Redesigning an antibody Fv against Glutaredoxin 3

The starting design is an antibody Fv that sits over the Cys-Pro-Tyr-Cys motif of Glutaredoxin 3 and the surrounding helices and loops. All structures here are computed, and each effect on binding is a prediction from how the modelled interface is rated, not a measurement.

Target: MANVEIYTKETCPYCHRAKALLSSKGVSFQELPIDGNAAKREEMIKRSGRTTVPQIFIDAQHIGGCDDLYALDARGGLDPLLK

Starting design: VH: QVQLVQSGAEVKKPGSSVKVSCKASGGSFSTDIFSWVRQAPGQGLEWMGWIVPFFQFANYAQKFQGRVIITADESSNTAYMELNSLKSEDTAVYYCAKHYFERSSDDDDDPLSGMDIWGQGTMVTVSS VL: DIVLTQTPLSLPVSLGDQASISCRSSQSSLDDYGKIILHWYLQKPGQSPKLLIYKISNRASGVPDRFSGSGSGTDFTLKISRVEAEDLGVYFCSQDYDGEIITFGAGTKLELK

Backbone model:
Amino acid sequence: MANVEIYTKETCPYCHRAKALLSSKGVSFQELPIDGNAAKREEMIKRSGRTTVPQIFIDAQHIGGCDDLYALDARGGLDPLLK
Amino acid sequence: QVQLVQSGAEVKKPGSSVKVSCKASGGSFSTDIFSWVRQAPGQGLEWMGWIVPFFQFANYAQKFQGRVIITADESSNTAYMELNSLKSEDTAVYYCAKHYFERSSDDDDDPLSGMDIWGQGTMVTVSS
Amino acid sequence: DIVLTQTPLSLPVSLGDQASISCRSSQSSLDDYGKIILHWYLQKPGQSPKLLIYKISNRASGVPDRFSGSGSGTDFTLKISRVEAEDLGVYFCSQDYDGEIITFGAGTKLELK
């Protein structure tokens, strides 16, 4: 079972959209909120090279943001990673 | 391709409420992001809020907080916008719109966004 | 709050003219890390708005290449290299700060002289 991590902000609709895709596949994930947490935001930036939410990691592999997650799914690449 | 079809025009009295529907066909309704945008006659566009139906999570523009309720019904693929305590200045065309995600390599740090699919609009007239 | 200021509010043209519409935001970011994500919409008479340009410079599907967007920071521009009759209408810039706050400019009416 894959280890899925997602950096989020509460009012970001793209974060909710990414979580909705994962949840629709029956996948559990660890949410890492950056709201009011500068250290967690810096962790996300260091780890992903990106400044925006969401940022998704599967088994420590950086997948990207919401658009990257959906693109990966559309080409059939997401399900194999979630096994 | 996603299409958005809205409920018909309404005439309302001040102090009443209106609930506009927006039925989606095609797409993955529950995981999409839907916004409501209004336009008073001869005026510009004003964003009211968005919803992600899967979680029934809605966020509202500050101006409308406390007066607007945005909901979704997954069984009918329909989003709703309810505006309470109507005033004459609420006379407007109300649009629903779906946010767009396009796979582009031009800007890898930013979410792909924008509202690319719009309903036909619903005229709400508030008059005594 | 981010305010978008469009200039001009009315732009009279002849068919075949080049047109240029400006959108200026009141701030470049809500925090130290983010940036303004700017879109352009066209609303033709009697129609719903249509997405024209997303993320500053990317043309939406079906948008002719005579439309181009540019800009950075707080200053953004939409250009039409040769105006055609079908381009007439009202142009709105819109900003999207991670989807948290969405605002629109007041619009620029592109109309015949």
């Amino acid at each position: 079972m894959a280890n899925v991590e997602i950096y989020t902000k509460e009012t970001c609709p793209y974060c909710h959209r990414a979580k909705a895709l994962l949840s629709s596949k029956g996948v559990s994930f660890q949410e890492l909120p950056i709201d009011g947490n500068a250290a967690k935001r810096e962790e996300m930036i260091k780890r992903s090279g990106r400044t925006t939410v969401p940022q998704i990691f599967i088994d420590a592999q950086h997948i990207g943001g919401c658009d990257d997650l959906y693109a990966l799914d559309a080409r059939g690449g997401l399900d194999p990673l979630l096994k | 391709q996603v299409q958005l079809v809205q409920s018909g025009a309404e005439v309302k009295k001040p102090g009443s409420s209106v609930k506009v529907s927006c039925k989606a066909s095609g797409g993955s309704f529950s995981t999409d992001i839907f916004s409501w945008v209004r336009q008073a006659p001869g005026q510009g566009l004003e964003w009211m809020g968005w919803i992600v139906p899967f979680f029934q999570f809605a966020n509202y523009a500050q101006k409308f907080q406390g007066r607007v309720i945005i909901t979704a019904d997954e069984s009918s693929n329909t989003a709703y916008m309810e505006l309470n305590s109507l005033k004459s200045e609420d006379t407007a065309v109300y649009y629903c719109a779906k946010h767009y995600f396009e796979r582009s390599s031009d800007d890898d740090d930013d979410p792909l966004s924008g509202m690319d699919i719009w309903g036909q609009g619903t005229m709400v007239t508030v008059s005594s | 709050d981010i305010v978008l200021t469009q200039t001009p509010l009315s732009l009279p043209v002849s068919l075949g003219d080049q047109a240029s519409i400006s959108c200026r935001s009141s701030q470049s970011s809500l925090d130290d890390y983010g940036k303004i994500i700017l879109h352009w919409y066209l609303q033709k008479p009697g129609q719903s708005p249509k997405l024209l340009i997303y993320k500053i410079s990317n043309r939406a599907s079906g948008v002719p290449d005579r439309f181009s967007g540019s800009g950075s920071g707080t200053d953004f521009t939409l250009k039409i290299s040769r105006v055609e009759a079908e381009d007439l209408g009202v142009y709105f810039c819109s900003q999207d700060y991670d989807g948290e706050i969405i605002t629109f400019g007041a619009g620029t009416k592109l109309e015949l002289k």

Numbering runs sequentially along each chain. Antibody residues are marked VH or VL, and unmarked residues belong to the target.

CDR-H1 and CDR-H2 cover the helix running from Pro13 to Ser24, largely with hydrophobic side chains. The long, acidic CDR-H3 reaches Tyr14, Arg50, Thr52 and Asp67, while the light chain forms salt bridges with Lys9 and Arg41. Each design is compared with the baseline, the best so far, and its mutations are kept only if it takes that place.

Q: What do VH Phe54Leu, Phe57Asn and Asp108Ser do? The first ring rests on Ala20, Ser23 and Ser24, the second on Glu10 and His16, and the aspartate's backbone hydrogen-bonds to Arg50.

A: The design is expected to be a much weaker binder. No reliable pose emerges, perhaps because two aromatic rings leave the helix at once.

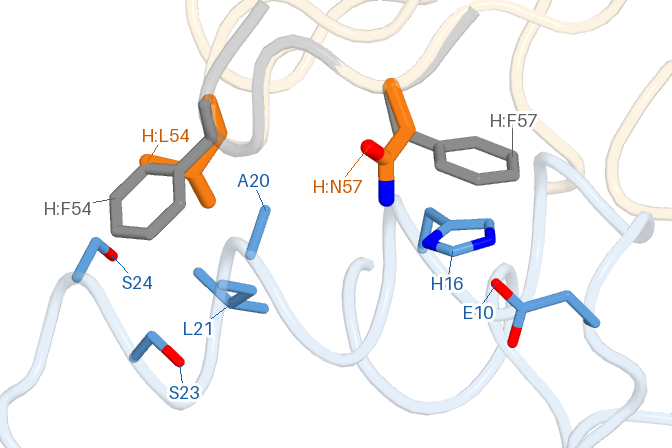
VH Phe54Leu and Phe57Asn overlaid on the baseline pose near Glu10, His16, Ala20 and Ser24, with old side chains gray, new ones orange and target residues blue. Each close-up shows one of several predicted models, with close polar atoms joined by dashes; the description keeps to bonds found in a majority of the models.

Q: What about VH Asp106Leu and VL Gly34Glu, at positions with no steady target contact?

A: A weaker binder is expected. The new residues only graze Arg50 and Arg41, respectively, while the hydrogen bonds from VH Asp108 to Arg50 and VL Tyr33 to Glu42 disappear. The loops may have shifted.

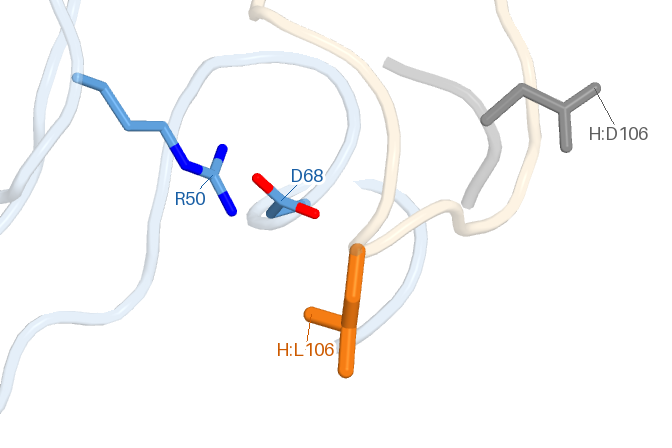
VH Asp106Leu near Arg50 and Asp68, with the old binder overlaid on the new pose.

Q: VL Asp31 pairs with Arg41, and VL Tyr33 lies against Arg41, Ile45 and Thr51 while hydrogen-bonding to Glu42. What follows from VL Asp31Glu and Tyr33Lys?

A: This is expected to be a much weaker binder, and its placement is uncertain. Lysine lacks the ring's flat surface and may be repelled by Arg41.

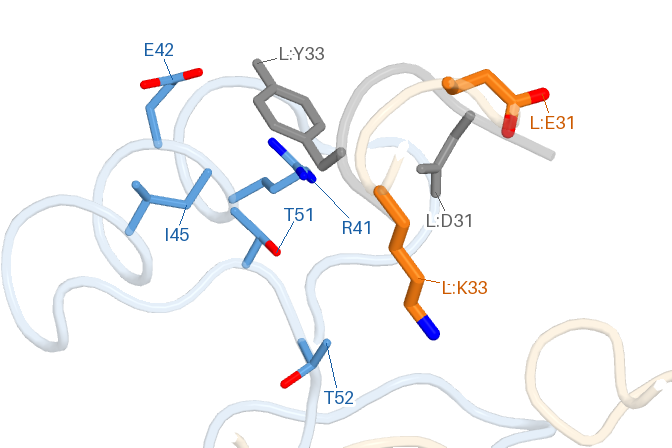
VL Asp31Glu and Tyr33Lys beside Arg41, Glu42 and Ile45.

Q: And VH Phe54Val with VL Tyr33Arg, replacing the rings on Ala20 and Ile45, respectively?

A: Binding is expected to be much weaker. Without a dependable pose, lost aromatic packing is only a plausible explanation.

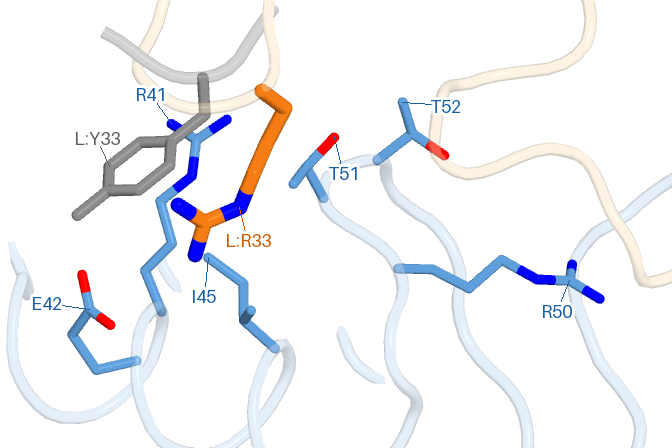
VL Tyr33Arg overlaid on the baseline pose near Arg41, Glu42 and Ile45.

Q: How do VH Phe55Glu, VH Arg103Trp and VL Tyr33Lys fare? The old residues touch, in turn, His16, Lys19 and Ala20; Ala71; and the Arg41 patch.

A: They are expected to give a weaker binder. The tryptophan spreads over Tyr70, Ala71 and Ala74, but the glutamate keeps only His16, the lysine finds no steady partner, and VL Asp31 loses its salt bridge. The losses apparently outweigh the gain.

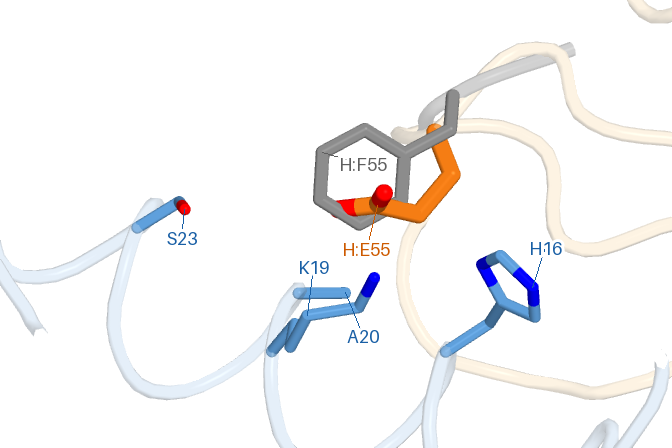
VH Phe55Glu beside His16, Lys19 and Ala20.

Q: What of VH Phe55Ala, Asp110Leu and Leu112Ile? The ring spans His16 to Ala20, the aspartate brushes Thr52 and Asp67, and the leucine leans on Asp67.

A: The expectation is a weaker binder. VH Ala55 reaches only His16, VH Leu110 skims Thr52, and VH Ile112 turns to Tyr14. Thinner coverage of the helix is a likely cost.

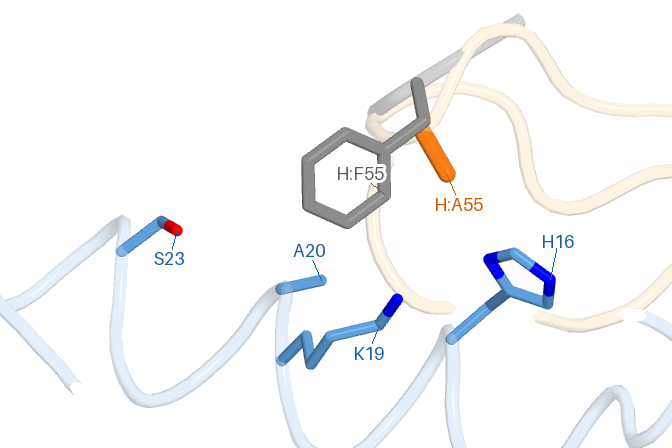
VH Phe55Ala beside His16, Lys19 and Ala20.

Q: VH Ile33 sits on Pro13, Tyr14 and Arg17, VH Val52 on His16, and VL Gly99 lightly touches Thr11, Pro13 and Tyr14. What happens with VH Ile33Pro, VH Val52Thr and VL Gly99Glu?

A: A much weaker binder is expected, with no settled pose. Proline may distort CDR-H1, or glutamate may not fit where glycine did.

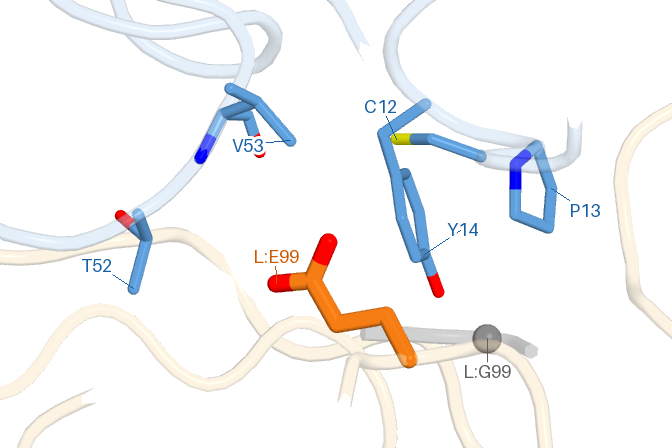
VL Gly99Glu near Cys12, Pro13 and Tyr14.

Q: What comes of VH Glu102Ser, Pro111Asp and Leu112Ser? Of the old residues, only the leucine has a steady contact, with Asp67.

A: This design is expected to be a much stronger binder and becomes the baseline. VH Asp111 nestles against Tyr14 and Cys66 and hydrogen-bonds to the backbone of Cys66 and Asp67. VH Ser112 meets Tyr14, and VH Ser102 grazes Asp67.

Backbone NH groups at the start of a helix suit a carboxylate, which may outweigh both the nearby charge of Asp67 and the loss of VH Asp32's salt bridge to Arg17. The three mutations share the credit.

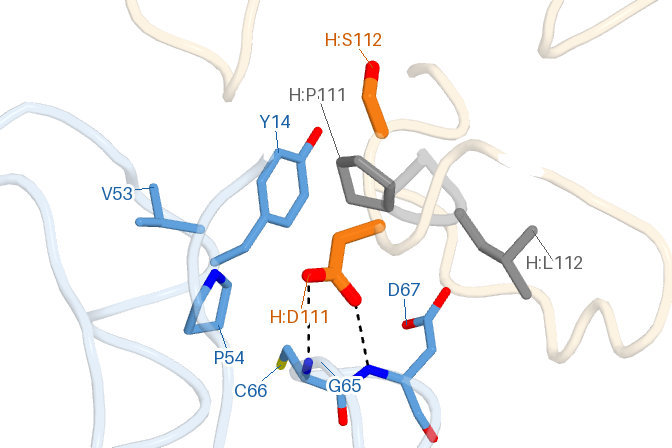
VH Pro111Asp and Leu112Ser beside Tyr14, Cys66 and Asp67.

Q: How about VH Phe55Tyr, VL Tyr33Leu and VL Asp98Val? The old residues cover His16 to Ala20, bond to Glu42, and pair with Lys9, respectively.

A: It is expected to be a much weaker binder. The new tyrosine keeps the phenylalanine's contacts, but the leucine leaves the Arg41 patch and the valine trades a salt bridge for packing on Tyr14 and Thr52. VL Asp31 also loses Arg41, so the light chain seems the likelier cause.

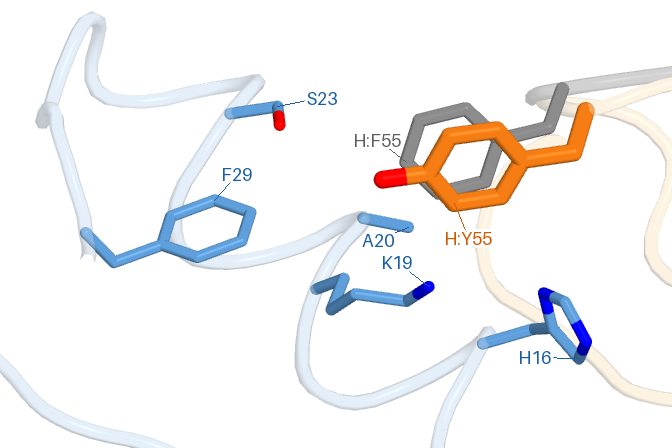
VH Phe55Tyr beside His16, Lys19 and Ala20.

Q: What do VH Phe54Tyr and VL Asp98Asn bring, where the ring lies on Ala20, Ser23 and Ser24 and the acid pairs with Lys9?

A: The pair is expected to make a stronger binder and is carried forward. The tyrosine keeps the packing and adds a hydrogen bond to the Ser24 backbone, while the asparagine bonds to the Val53 backbone. Both can donate hydrogen bonds that their predecessors could not, which may explain the gain.

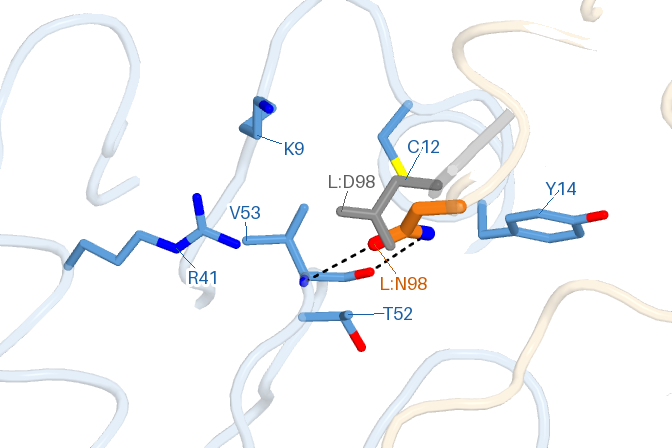
VL Asp98Asn near Lys9, Thr52 and Val53.

Q: VH Ser112 touches Tyr14, while VL Asp31 and Tyr33 hold the Arg41 patch. What results from VH Ser112Thr, VL Asp31Gly and VL Tyr33Trp?

A: A weaker binder is expected. Threonine keeps Tyr14, but glycine makes no salt bridge, and tryptophan moves to Lys9, Ile34, Thr52 and Val53. An aromatic ring alone seems insufficient to hold the original site.

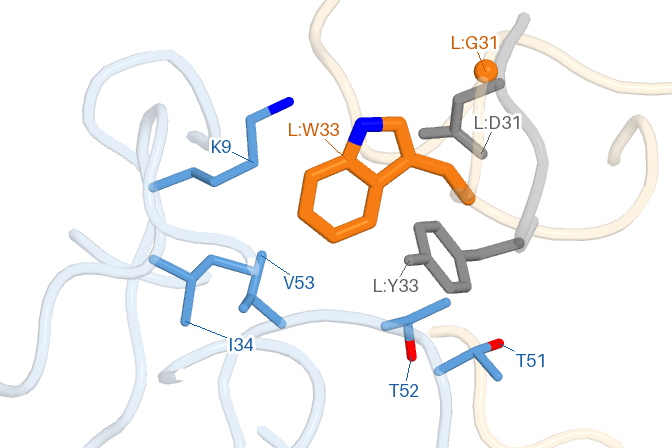
VL Tyr33Trp and Asp31Gly near Lys9, Ile34 and Thr52, with the old binder overlaid on the new pose.

Q: What about VH Asp111Ser and VL Asn98Asp, whose old side chains bond to the backbone at Cys66 and Asp67, and at Val53?

A: This is expected to be a much weaker binder. Both replacements make only glancing contacts, and the loss of those backbone bonds probably accounts for the drop.

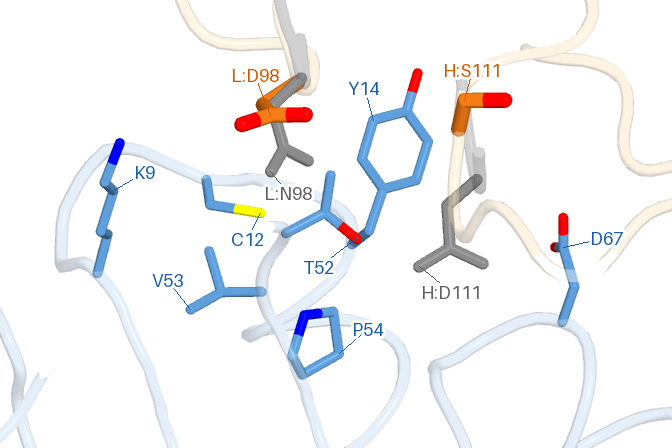
VH Asp111Ser and VL Asn98Asp near Tyr14, Val53 and Asp67.

Q: VH Phe101 rests on Tyr14 and Arg17, VL Asp31 pairs with Arg41, and VL Ile36 has no steady partner. How do VH Phe101His, VL Asp31Ser and VL Ile36Leu compare?

A: The design is expected to be a comparable binder, so the baseline stays. Histidine hydrogen-bonds to Arg17, and VH Asp32 regains its salt bridge there, possibly offsetting the contacts lost at Arg41 and Glu42. Neither new VL residue engages the target.

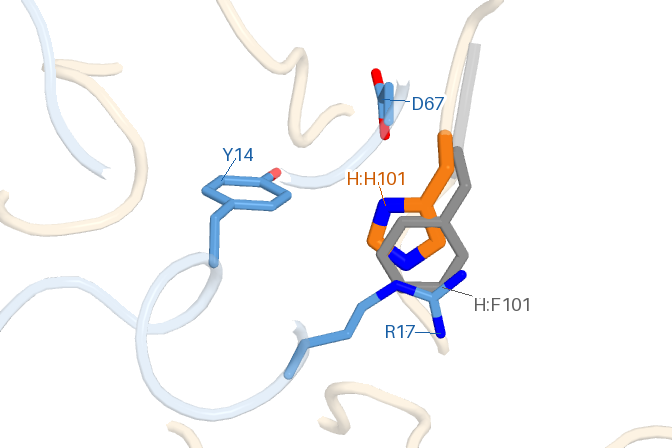
VH Phe101His beside Tyr14, Arg17 and Asp67.

Q: And VH Ile33Lys with Phe101Trp, where both old residues pack against Tyr14 and Arg17?

A: Expect a much weaker binder, with no trustworthy pose. Lysine would put a positive charge beside Arg17, and tryptophan may crowd the site.

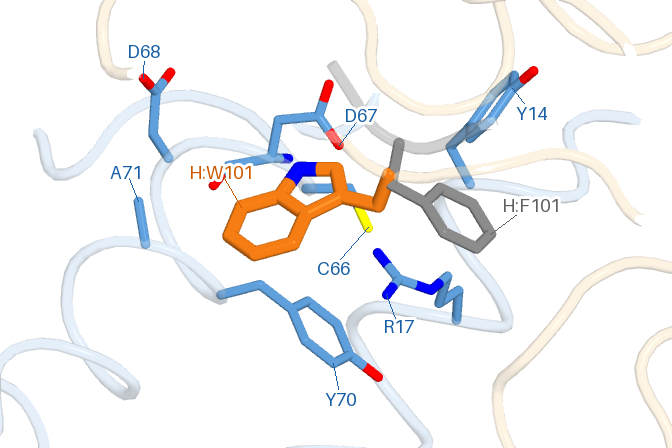
VH Phe101Trp overlaid on the baseline pose near Tyr14, Arg17 and Asp67.

Q: What do VH Phe101Leu and Ser112Lys do, given that both old residues touch Tyr14?

A: They too are expected to yield a much weaker binder. Leucine contacts Arg17, Asp67 and Tyr70 but not Tyr14, which lysine hardly reaches. Since histidine at VH 101 also gives up Tyr14 without a net penalty, the long lysine may be the greater problem.

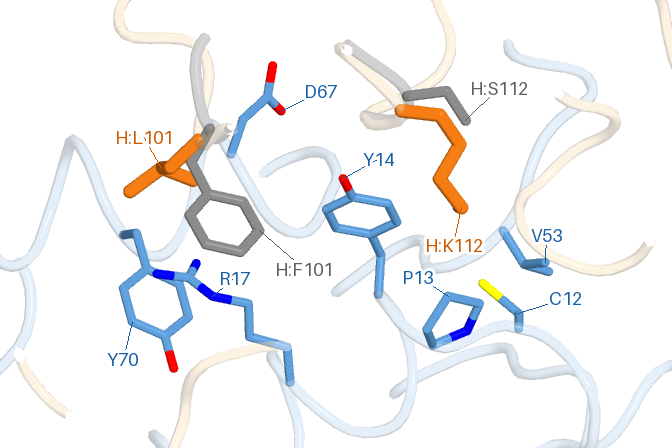
VH Phe101Leu and Ser112Lys around Tyr14, Arg17 and Asp67.

Q: What of VH Asp107Ser, Asp110Ser and Ser113His? Neither aspartate has a steady contact, and the serine just brushes Tyr14.

A: The result is expected to be a stronger binder and becomes the baseline. The new residues touch little, so their own contacts do not explain it. Elsewhere, VH Asp32 regains Arg17, VH Asp109 packs on Arg50 and VL Glu100 reaches Cys12. Shedding two charges may help the acidic loop settle.

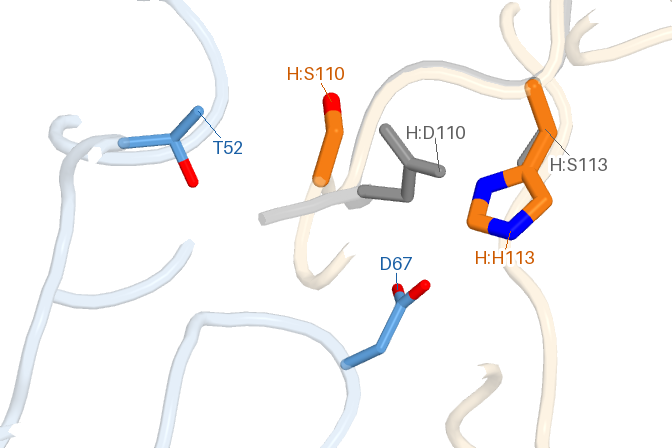
VH Ser113His and Asp110Ser near Thr52 and Asp67.

Q: How do VH Asn59Asp and Asp111Lys fare? The asparagine skims Thr11, and the aspartate bonds to the Cys66 and Asp67 backbone.

A: A much weaker binder is expected. VH Asp59 still skims Thr11, but VH Lys111 only brushes Tyr14 and Asp67, and VH His99 loses a hydrogen bond to Tyr14. Accepting backbone hydrogen bonds seems to matter more here than complementing the charge of Asp67.

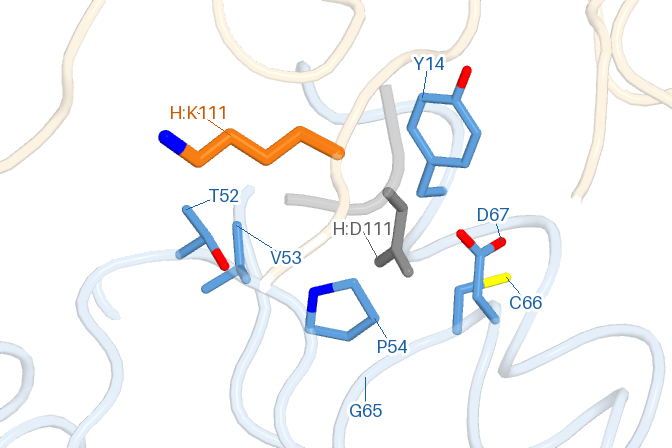
VH Asp111Lys beside Tyr14, Cys66 and Asp67.

Q: What follows from VH Tyr54Glu, VH Ser102Thr and VL Gly99Lys? The tyrosine covers Ala20 to Ser24, the serine grazes Asp67, and the glycine lies near Pro13 and Tyr14.

A: This is expected to be a much weaker binder, and no convincing pose forms. Losing the ring or filling the glycine's space could each contribute.

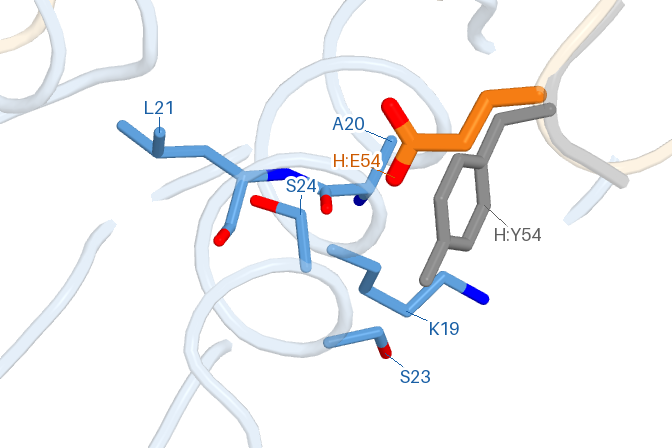
VH Tyr54Glu overlaid on the baseline pose near Ala20, Ser23 and Ser24.

The best design overall carries VH Phe54Tyr, Glu102Ser, Asp107Ser, Asp110Ser, Pro111Asp, Leu112Ser and Ser113His, plus VL Asp98Asn. It is expected to be a much stronger binder than the start, and its interface is confidently modelled.

Its sequence: VH: QVQLVQSGAEVKKPGSSVKVSCKASGGSFSTDIFSWVRQAPGQGLEWMGWIVPYFQFANYAQKFQGRVIITADESSNTAYMELNSLKSEDTAVYYCAKHYFSRSSDSDDSDSHGMDIWGQGTMVTVSS VL: DIVLTQTPLSLPVSLGDQASISCRSSQSSLDDYGKIILHWYLQKPGQSPKLLIYKISNRASGVPDRFSGSGSGTDFTLKISRVEAEDLGVYFCSQDYNGEIITFGAGTKLELK

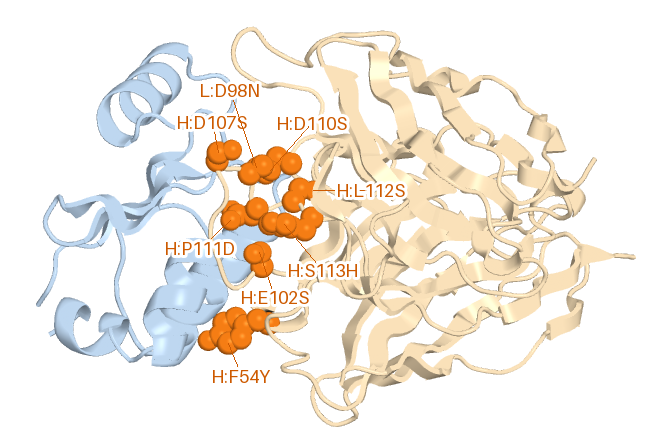
The whole final complex, with the target pale blue, the binder pale orange and the side chains that differ from the start as orange spheres.

The predictions favor hydrophobic and aromatic cover along the Pro13 to Ser24 helix, from VH Ile33, Trp50, Tyr54, Phe55 and Phe57. They also favor side chains that bond to exposed target backbone: aspartate at VH 111 for Cys66 and Asp67, asparagine at VL 98 for Val53, and tyrosine at VH 54 for Ser24. Around Tyr14, they favor a small residue at VH 112, glycine at VL 99, and phenylalanine or possibly histidine at VH 101. VL Tyr33 suits Arg41 and Ile45, and acids at VH 32, VL 31 and VL 100 meet Arg17, Arg41 and Lys9, though the VL 31 salt bridge appears replaceable by gains elsewhere.

Because the mutations come in groups, these preferences are inferences. The predictions argue against stripping rings from CDR-H2, replacing VL Tyr33, placing lysine near Tyr14 or Arg17, and keeping surplus acids in CDR-H3.